A glutamate on a β-strand, with an isoleucine, a tyrosine and a histidine nearby, marks the site that this nanobody is modelled to occupy on a CoA-binding protein from Bacteroidota. All structures and binding effects described here are computed, and none is measured.

Target sequence: MKIIPTVVLGVSRNPERFANQAVKALINYGHPVYAVGKEDFIWDGTEVHSTWDKVFDVHTVTIYLRPELQKVHQEKILSIKPQRIIFNPGTFNPQLAEAALEAGIEVLEECTLVMLSSGQF

Starting nanobody: EVQLVESGGGLVKPGGSLRLSCAASGFTVSSYDLAWFRQAPGKEREFVSAIITSGVTDYADSVKGRFTISRDNAKNSLYLQMNSLRAEDTAVYYCAAKDRRRYRVRVLENYDYWGQGTLVTVSS

Predicted starting complex, target first:
């Protein structure tokens, strides 16, 4: 089984948010997870940070923020140089996608939860 | 050399209080995520509480409202204030440190450094 260290961008205190469900699913499938949100807290034993300072050695960034909310994260996303960015439904950002492709980063428009359950992650 | 040394355990009656200390050497406590675990006789080691580098804390449900974790960077030490103690709190208590890049605070295998333990007995 391939181990894919993943950032989940858009995690909140609401466990019903898809970002939060993605954190749990990634852990269940054995992937290291870095949860990034707007505040610092611990949710279900998982650290959530408002900064990128503790993000290390990342393969995938999966995005659960609307495009307008992604602007403040774009430099950090590009600087960590992931191999892949996944835009979940409603999150596609043409500006970030273009910058990512120019930097050699794979860009997908997919539902991360579906990719996990179908073995495509 | 990294060392964690617990102290403050002892015998206490139900409803009483104890304060556990963990002195760290060989590293700076503010650079690590820190936790208390405990192990009762015949049981597996279980999570009690954590404090991460930002100061955010987490508690097992069984101890919420009774136990308080804290850190003193000047003394390079971790503490656990235990109030309203119950017989079920009887255990060896361990302090532990993990790399702050591992985000799961309750996972025992994420902790690289462990103390020797201090025994807490709650008995009438």
């Amino acid at each position: 089984m391939k181990i894919i260290p993943t950032v989940v961008l858009g995690v909140s205190r609401n466990p019903e948010r898809f970002a939060n469900q993605a954190v749990k699913a990634l852990i269940n499938y054995g992937h290291p997870v870095y949860a990034v949100g707007k505040e610092d807290f611990i949710w279900d034993g998982t650290e959530v940070h408002s900064t990128w300072d503790k993000v290390f050695d990342v393969h995938t960034v999966t995005i659960y923020l609307r495009p307008e909310l992604q602007k403040v994260h774009q430099e950090k996303i590009l600087s960590i140089k992931p191999q892949r960015i996944i835009f979940n439904p409603g999150t596609f950002n043409p500006q970030l996608a273009e910058a990512a492709l120019e930097a050699g980063i794979e860009v997908l428009e997919e539902c991360t939860l579906v990719m996990l359950s179908s073995g495509q992650f | 050399e990294v060392q964690l040394v617990e102290s403050g355990g002892g015998l206490v009656k139900p409803g009483g209080s104890l304060r556990l200390s963990c002195a760290a050497s060989g590293f700076t406590v503010s650079s690590y995520d820190l936790a208390w675990f405990r192990q009762a006789p015949g049981k597996e080691r279980e999570f009690v509480s954590a404090i991460i580098t930002s100061g955010v804390t987490d508690y097992a449900d069984s101890v919420k409202g009774r136990f308080t974790i804290s850190r003193d960077n000047a003394k390079n030490s971790l503490y656990l204030q235990m109030n309203s103690l119950r017989a079920e709190d009887t255990a060896v208590y361990y302090c532990a440190a993990k790399d702050r890049r591992r985000y799961r605070v309750r996972v025992l295998e994420n902790y690289d450094y462990w103390g020797q333990g201090t025994l807490v007995t709650v008995s009438s």

Residues are numbered sequentially along each chain, without an antibody numbering scheme. The glutamate is target Glu47. In the starting design, which is the first lead, it forms a salt bridge with binder Lys98. Binder Tyr103 and Val105, also in CDR3, pair their backbones with target Glu47 and Gly45, while CDR2 covers target Ile42.

## Candidate 1

The first mutation puts asparagine in place of Arg104, a CDR3 residue resting against target Ile27. It ranks worse than the starting design, which is retained. No reliable pose emerges, so one can only suggest that asparagine is too short and polar to cover the isoleucine.

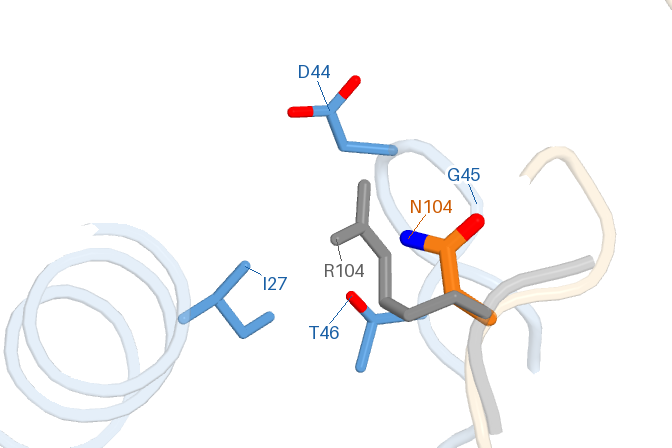
Asparagine (orange) in place of Arg104 (gray), with target Ile27, Asp44, Gly45 and Thr46 (blue). These views use one predicted model apiece and draw its polar contacts as dashes; the text counts only contacts that most of the models share.

## Candidate 2

CDR3 receives glutamine in place of Arg100 and asparagine in place of Arg106. Arg100 lies against target Lys54 and makes a backbone hydrogen bond to it, while Arg106 touches target Gly45. The pair is computed to be strongly unfavorable and is dropped. The binder cannot be placed with confidence, and the loss cannot be assigned to either mutation.

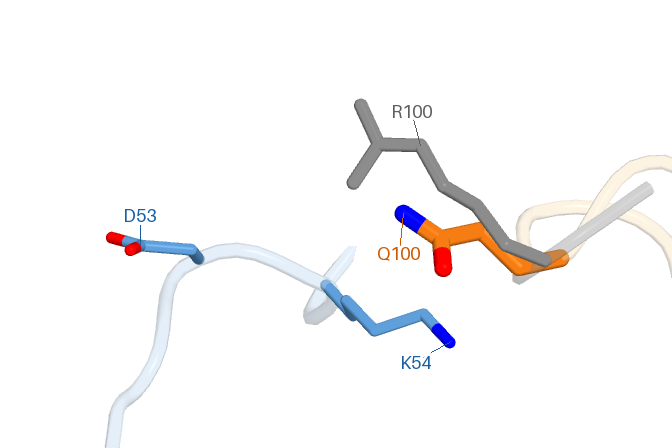
Glutamine in place of Arg100, overlaid on the earlier pose beside target Asp53 and Lys54.

## Candidate 3

This candidate has serine in place of Asp99 and aspartate in place of Arg100, both in CDR3. Asp99 has no stable target contact, and Arg100 meets target Lys54. The candidate ranks far better and becomes the current lead.

The pose shifts, with Ser99 only grazing target Lys54 and Asp100 grazing target Glu47. Binder Ser31 gains a backbone hydrogen bond to target Lys54, binder Ser54 reaches target Asp40, and binder Arg101 moves from target Phe56 to Tyr34. Binder Asp33 loses its salt bridge to target Lys54, and binder Tyr103 leaves Tyr34. Removing a positive charge beside the lysine may allow a better seating, but neither mutation is tested alone.

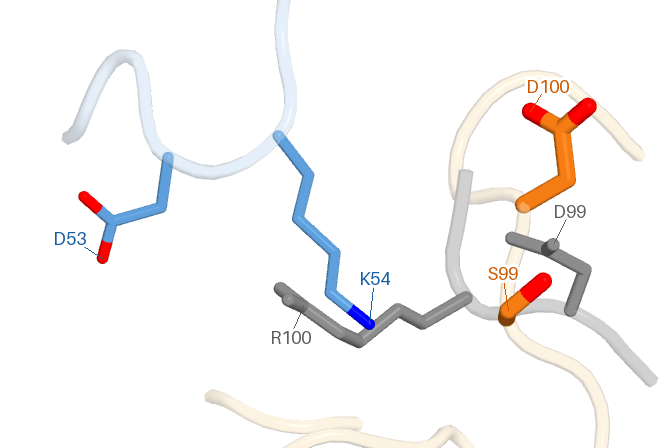
Serine in place of Asp99 and aspartate in place of Arg100, with target Asp53 and Lys54.

## Candidate 4

Here CDR3 carries tyrosine in place of Arg101. In the current lead, the arginine contacts target Tyr34 and His49 and hydrogen-bonds to the backbone of Ala35, Thr51 and Asp53. The mutation is computed to be unfavorable and is not kept. Tyrosine touches target Tyr34, Glu47, His49 and Lys54 but makes none of those hydrogen bonds, and its rigid bulk may suit the space poorly.

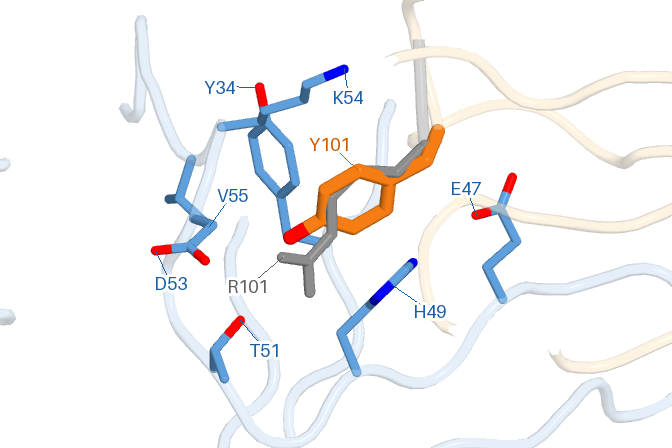
Tyrosine in place of Arg101, with target residues including Tyr34, Glu47, His49 and Lys54.

## Candidate 5

In CDR1, serine stands in place of Asp33, whose carboxylate sits close to that of target Glu47. This ranks better and is carried forward. Ser33 hydrogen-bonds to the glutamate, and binder Ile52 gains contact with target His49. The likely benefit is that a small hydrogen-bond donor replaces a repelling charge.

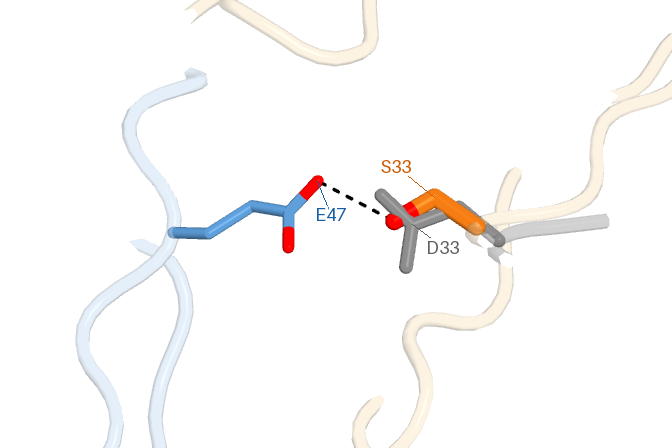
Serine in place of Asp33, beside target Glu47.

## Candidate 6

Two loops change, with arginine in place of Tyr32 in CDR1 and tyrosine in place of Ser54 in CDR2. Tyr32 has no lasting contact with the target, whereas Ser54 touches target Asp40. The result ranks far worse, and the current lead stands. No dependable pose is obtained. A large ring may crowd Asp40, or losing Tyr32 may disturb CDR1, but the effects cannot be separated.

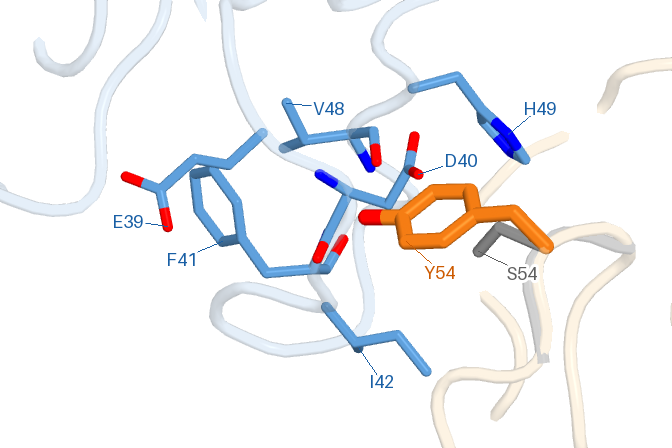
Tyrosine in place of Ser54, overlaid on the earlier pose near target Asp40, Phe41 and Ile42.

## Candidate 7

CDR3 takes serine in place of Arg101 and methionine in place of Arg102. Arg101 holds its contacts around target Tyr34 and His49, and Arg102 lies along target Pro32, Val33 and Tyr34. The ranking is essentially unchanged, so neither mutation is adopted.

Ser101 keeps the Tyr34 contact and hydrogen-bonds to target Glu47. Met102 covers the same residues as the arginine plus target Pro5, while binder Ile52 loses target His49. This suggests that a long side chain matters more than charge at position 102.

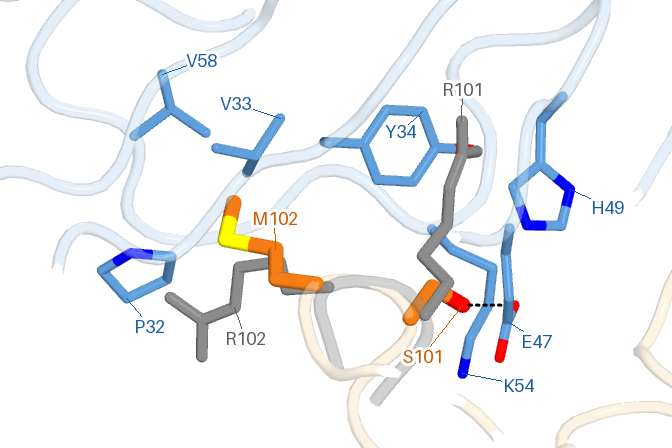
Serine in place of Arg101 and methionine in place of Arg102, with target Pro32, Val33, Tyr34 and Glu47.

## Candidate 8

The mutation is tyrosine in place of Arg104. This CDR3 arginine now touches target Ile27 and Gly45, forms a salt bridge with Asp44, and hydrogen-bonds to Thr46 and the Asp44 backbone. The exchange is computed to be about neutral, and arginine stays. Tyrosine lies against target Ile27, Gly45 and Thr46 without the polar bonds, so broad packing can apparently compensate for them.

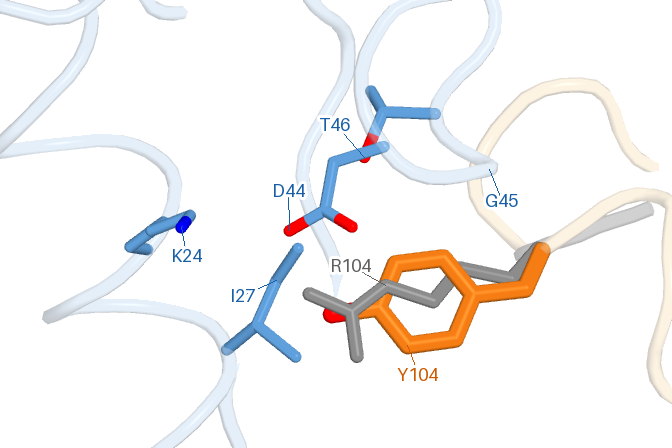
Tyrosine in place of Arg104, with target Lys24, Ile27, Asp44, Gly45 and Thr46.

## Candidate 9

Aspartate returns in place of Ser33, the CDR1 partner of target Glu47, along with serine in place of Arg102, which spans target Pro32 to Tyr34. The combination ranks far worse and is discarded.

In a shifted pose, Asp33 again faces the like charge of Glu47, although it regains its salt bridge to target Lys54. Ser102 only brushes Glu47. Among other changes, binder Ser31 loses its bond to Lys54 and binder Arg101 gains a salt bridge to target Asp57. Renewed repulsion and lost packing probably both contribute.

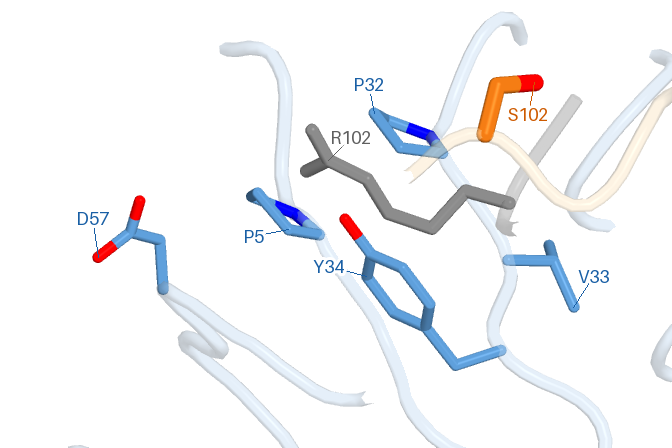
Serine in place of Arg102, with target Pro5, Pro32, Val33, Tyr34 and Asp57.

## Candidate 10

This candidate puts proline in place of Arg101, the CDR3 residue that touches target Tyr34 and His49 and bonds to the target backbone. The mutation is computed to be favorable, and the candidate becomes the current lead.

Pro101 retains only the Tyr34 contact, and binder Ile52 loses His49, but binder Asp100 and Arg102 both gain target Phe56. Proline restricts the backbone and may hold the loop in a shape that suits its neighbors. The arginine's hydrogen bonds appear dispensable.

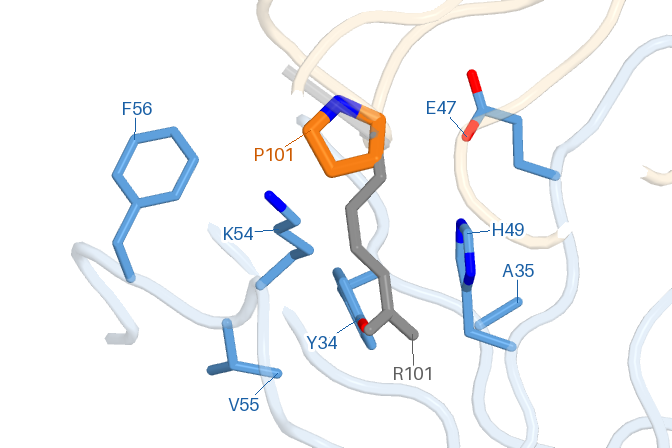
Proline in place of Arg101, with target residues including Tyr34, His49 and Phe56.

## Candidate 11

CDR2 receives tryptophan in place of Ile52, which sits against target Ile42 and Glu47. The candidate ranks far worse, so isoleucine remains. There is no trustworthy pose to inspect, but the indole is plausibly too large for this space.

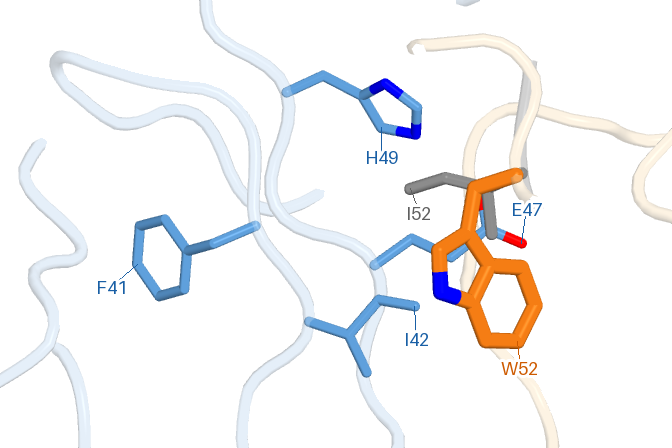
Tryptophan in place of Ile52, overlaid on the earlier pose with target Phe41, Ile42, Glu47 and His49.

## Candidate 12

Asparagine in place of Ser33 alters the CDR1 side chain that hydrogen-bonds to target Glu47. It is computed to be unfavorable and is set aside. Asn33 keeps the bond, and contacts are added elsewhere, including a backbone hydrogen bond between binder Arg102 and target Val33. The contacts do not explain the decline.

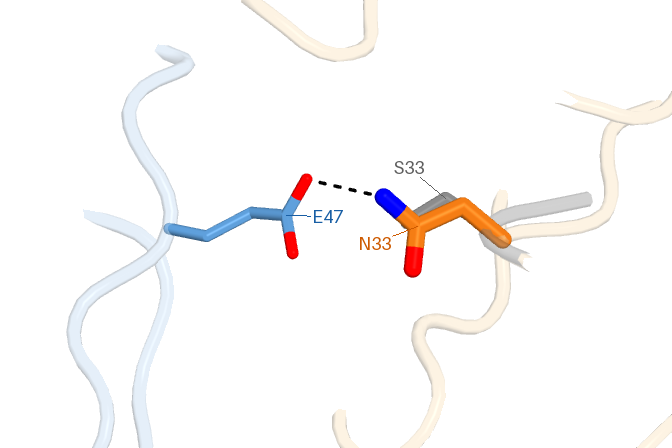
Asparagine in place of Ser33, beside target Glu47.

## Candidate 13

With glutamine in place of Ile52, a polar side chain takes the CDR2 position against target Ile42 and Glu47. The effect is computed to be strongly unfavorable, leaving the current lead unchanged. The binder shifts so that Gln52 merely skims the target's Val107 and Leu108, and binder Arg104 loses its bonds to target Asp44. Nonpolar packing at position 52 probably helps fix the whole pose.

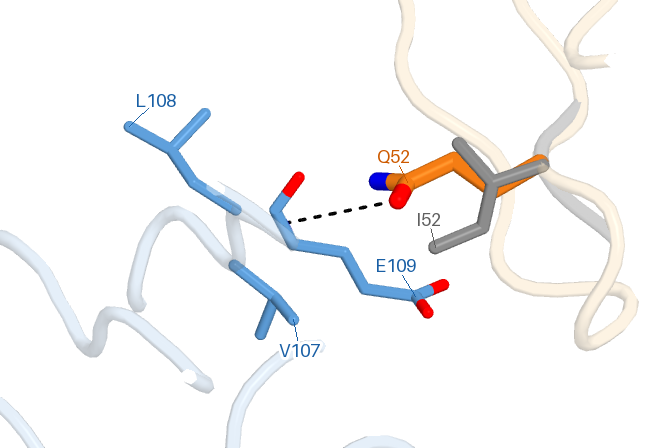
Glutamine in place of Ile52, with the earlier binder overlaid on the new pose near target Val107, Leu108 and Glu109.

## Candidate 14

Proline in place of Ile52 is combined with leucine in place of Pro101. The isoleucine contacts target Ile42 and Glu47, and Pro101 contacts target Tyr34. Together the mutations rank far worse, and neither is kept.

Pro52 retains both partners, while Leu101 leaves Tyr34 for target Glu47, His49 and Lys54. Binder Asp100 loses target Phe56, although binder Arg102 gains a salt bridge to target Asp57. Altered backbone preferences in either loop could be responsible.

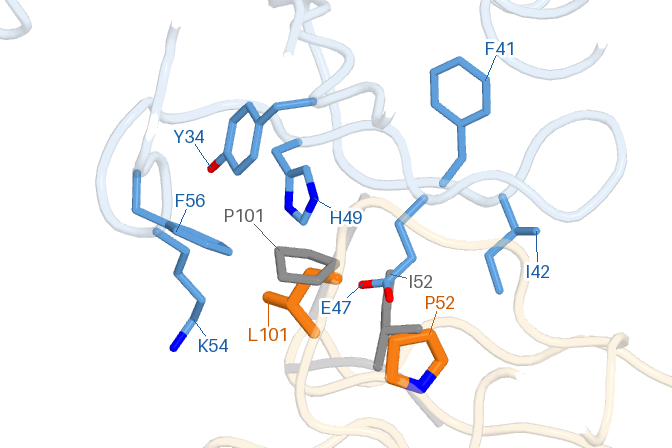
Proline in place of Ile52 and leucine in place of Pro101, with target residues including Tyr34, Ile42, Glu47 and Phe56.

## Candidate 15

The next mutation is lysine in place of Thr57, a CDR2 residue in marginal contact with target Ile42. It ranks about level with the current lead, which is retained. The lysine is equally peripheral, although binder Val105 gains contact with Ile42. Position 57 seems to contribute little to the interface.

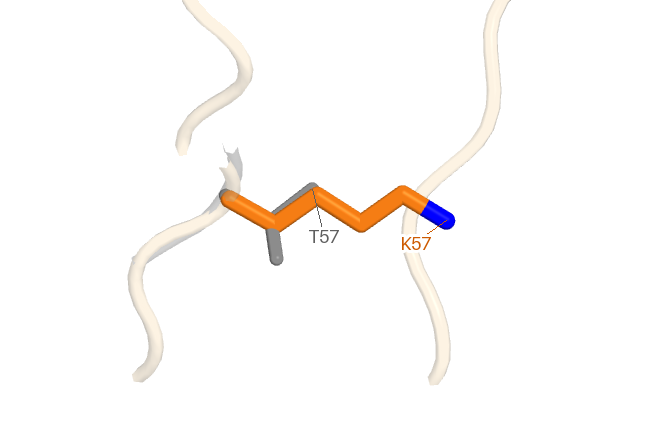
Lysine in place of Thr57, with no target residue near enough to be drawn.

## Candidate 16

CDR3 has arginine in place of Lys98, the salt-bridge partner of target Glu47, and tyrosine in place of Pro101, which rests on target Tyr34. The candidate ranks worse and is not adopted.

Arg98 preserves the salt bridge. Tyr101 spreads over target Tyr34, Glu47, His49, Lys54 and Phe56 and hydrogen-bonds to the Lys54 backbone. Binder Arg102 gains hydrogen bonds but leaves Tyr34, while binder Asp100 and Val105 lose their packing against target Phe56 and Gly45. As in candidate 4, a bulky ring may fit poorly, though a cost from Arg98 cannot be excluded.

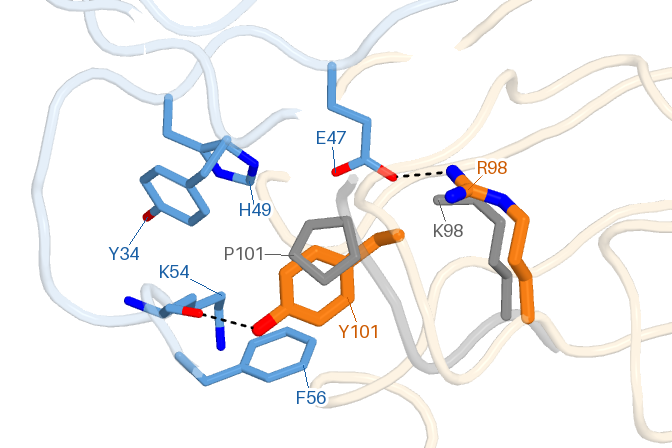
Arginine in place of Lys98 and tyrosine in place of Pro101, with target Tyr34, Glu47, His49, Lys54 and Phe56.

## Final design and site preferences

Candidate 10 ranks best overall and far better than the start, with a confidently predicted interface. It carries Ser99 and Asp100 from candidate 3, Ser33 from candidate 5, and its own Pro101.

Final nanobody: EVQLVESGGGLVKPGGSLRLSCAASGFTVSSYSLAWFRQAPGKEREFVSAIITSGVTDYADSVKGRFTISRDNAKNSLYLQMNSLRAEDTAVYYCAAKSDPRYRVRVLENYDYWGQGTLVTVSS

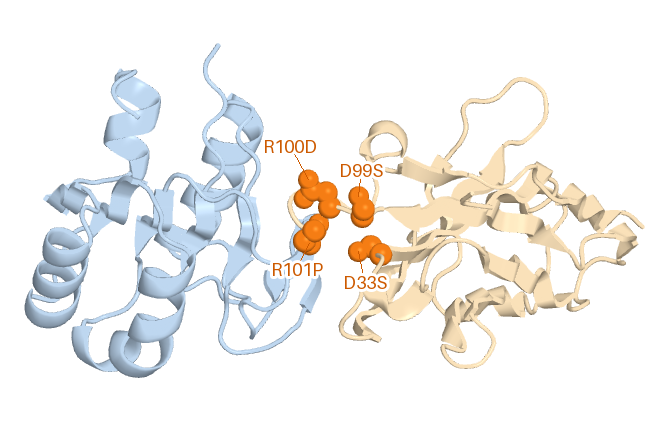
The final complex, with the target in pale blue, the binder in pale orange and the side chains that differ from the start as orange spheres.

Around target Glu47, the predictions favor a positive partner at binder position 98 and a small hydrogen-bond donor at 33, where serine outranks aspartate and asparagine. Over target Ile42, they favor compact nonpolar packing from binder Ile52, supported by Val56 and Asp58, with binder Ser54 against target Asp40.

In CDR3, they favor Ser99 and Asp100 as a pair, followed by a proline against target Tyr34. Position 102 appears to need a long side chain along target Pro32 to Tyr34, and position 104 one large enough to cover target Ile27 and Gly45, either arginine or tyrosine. Binder Tyr103 rests on target Pro32, and Val105 pairs its backbone with target Gly45.

The predictions disfavor an acid at binder position 33, a very large or polar residue at 52, tyrosine at 101, and short polar side chains at 104 and probably 102. On this surface, adding contacts does not by itself improve predicted binding.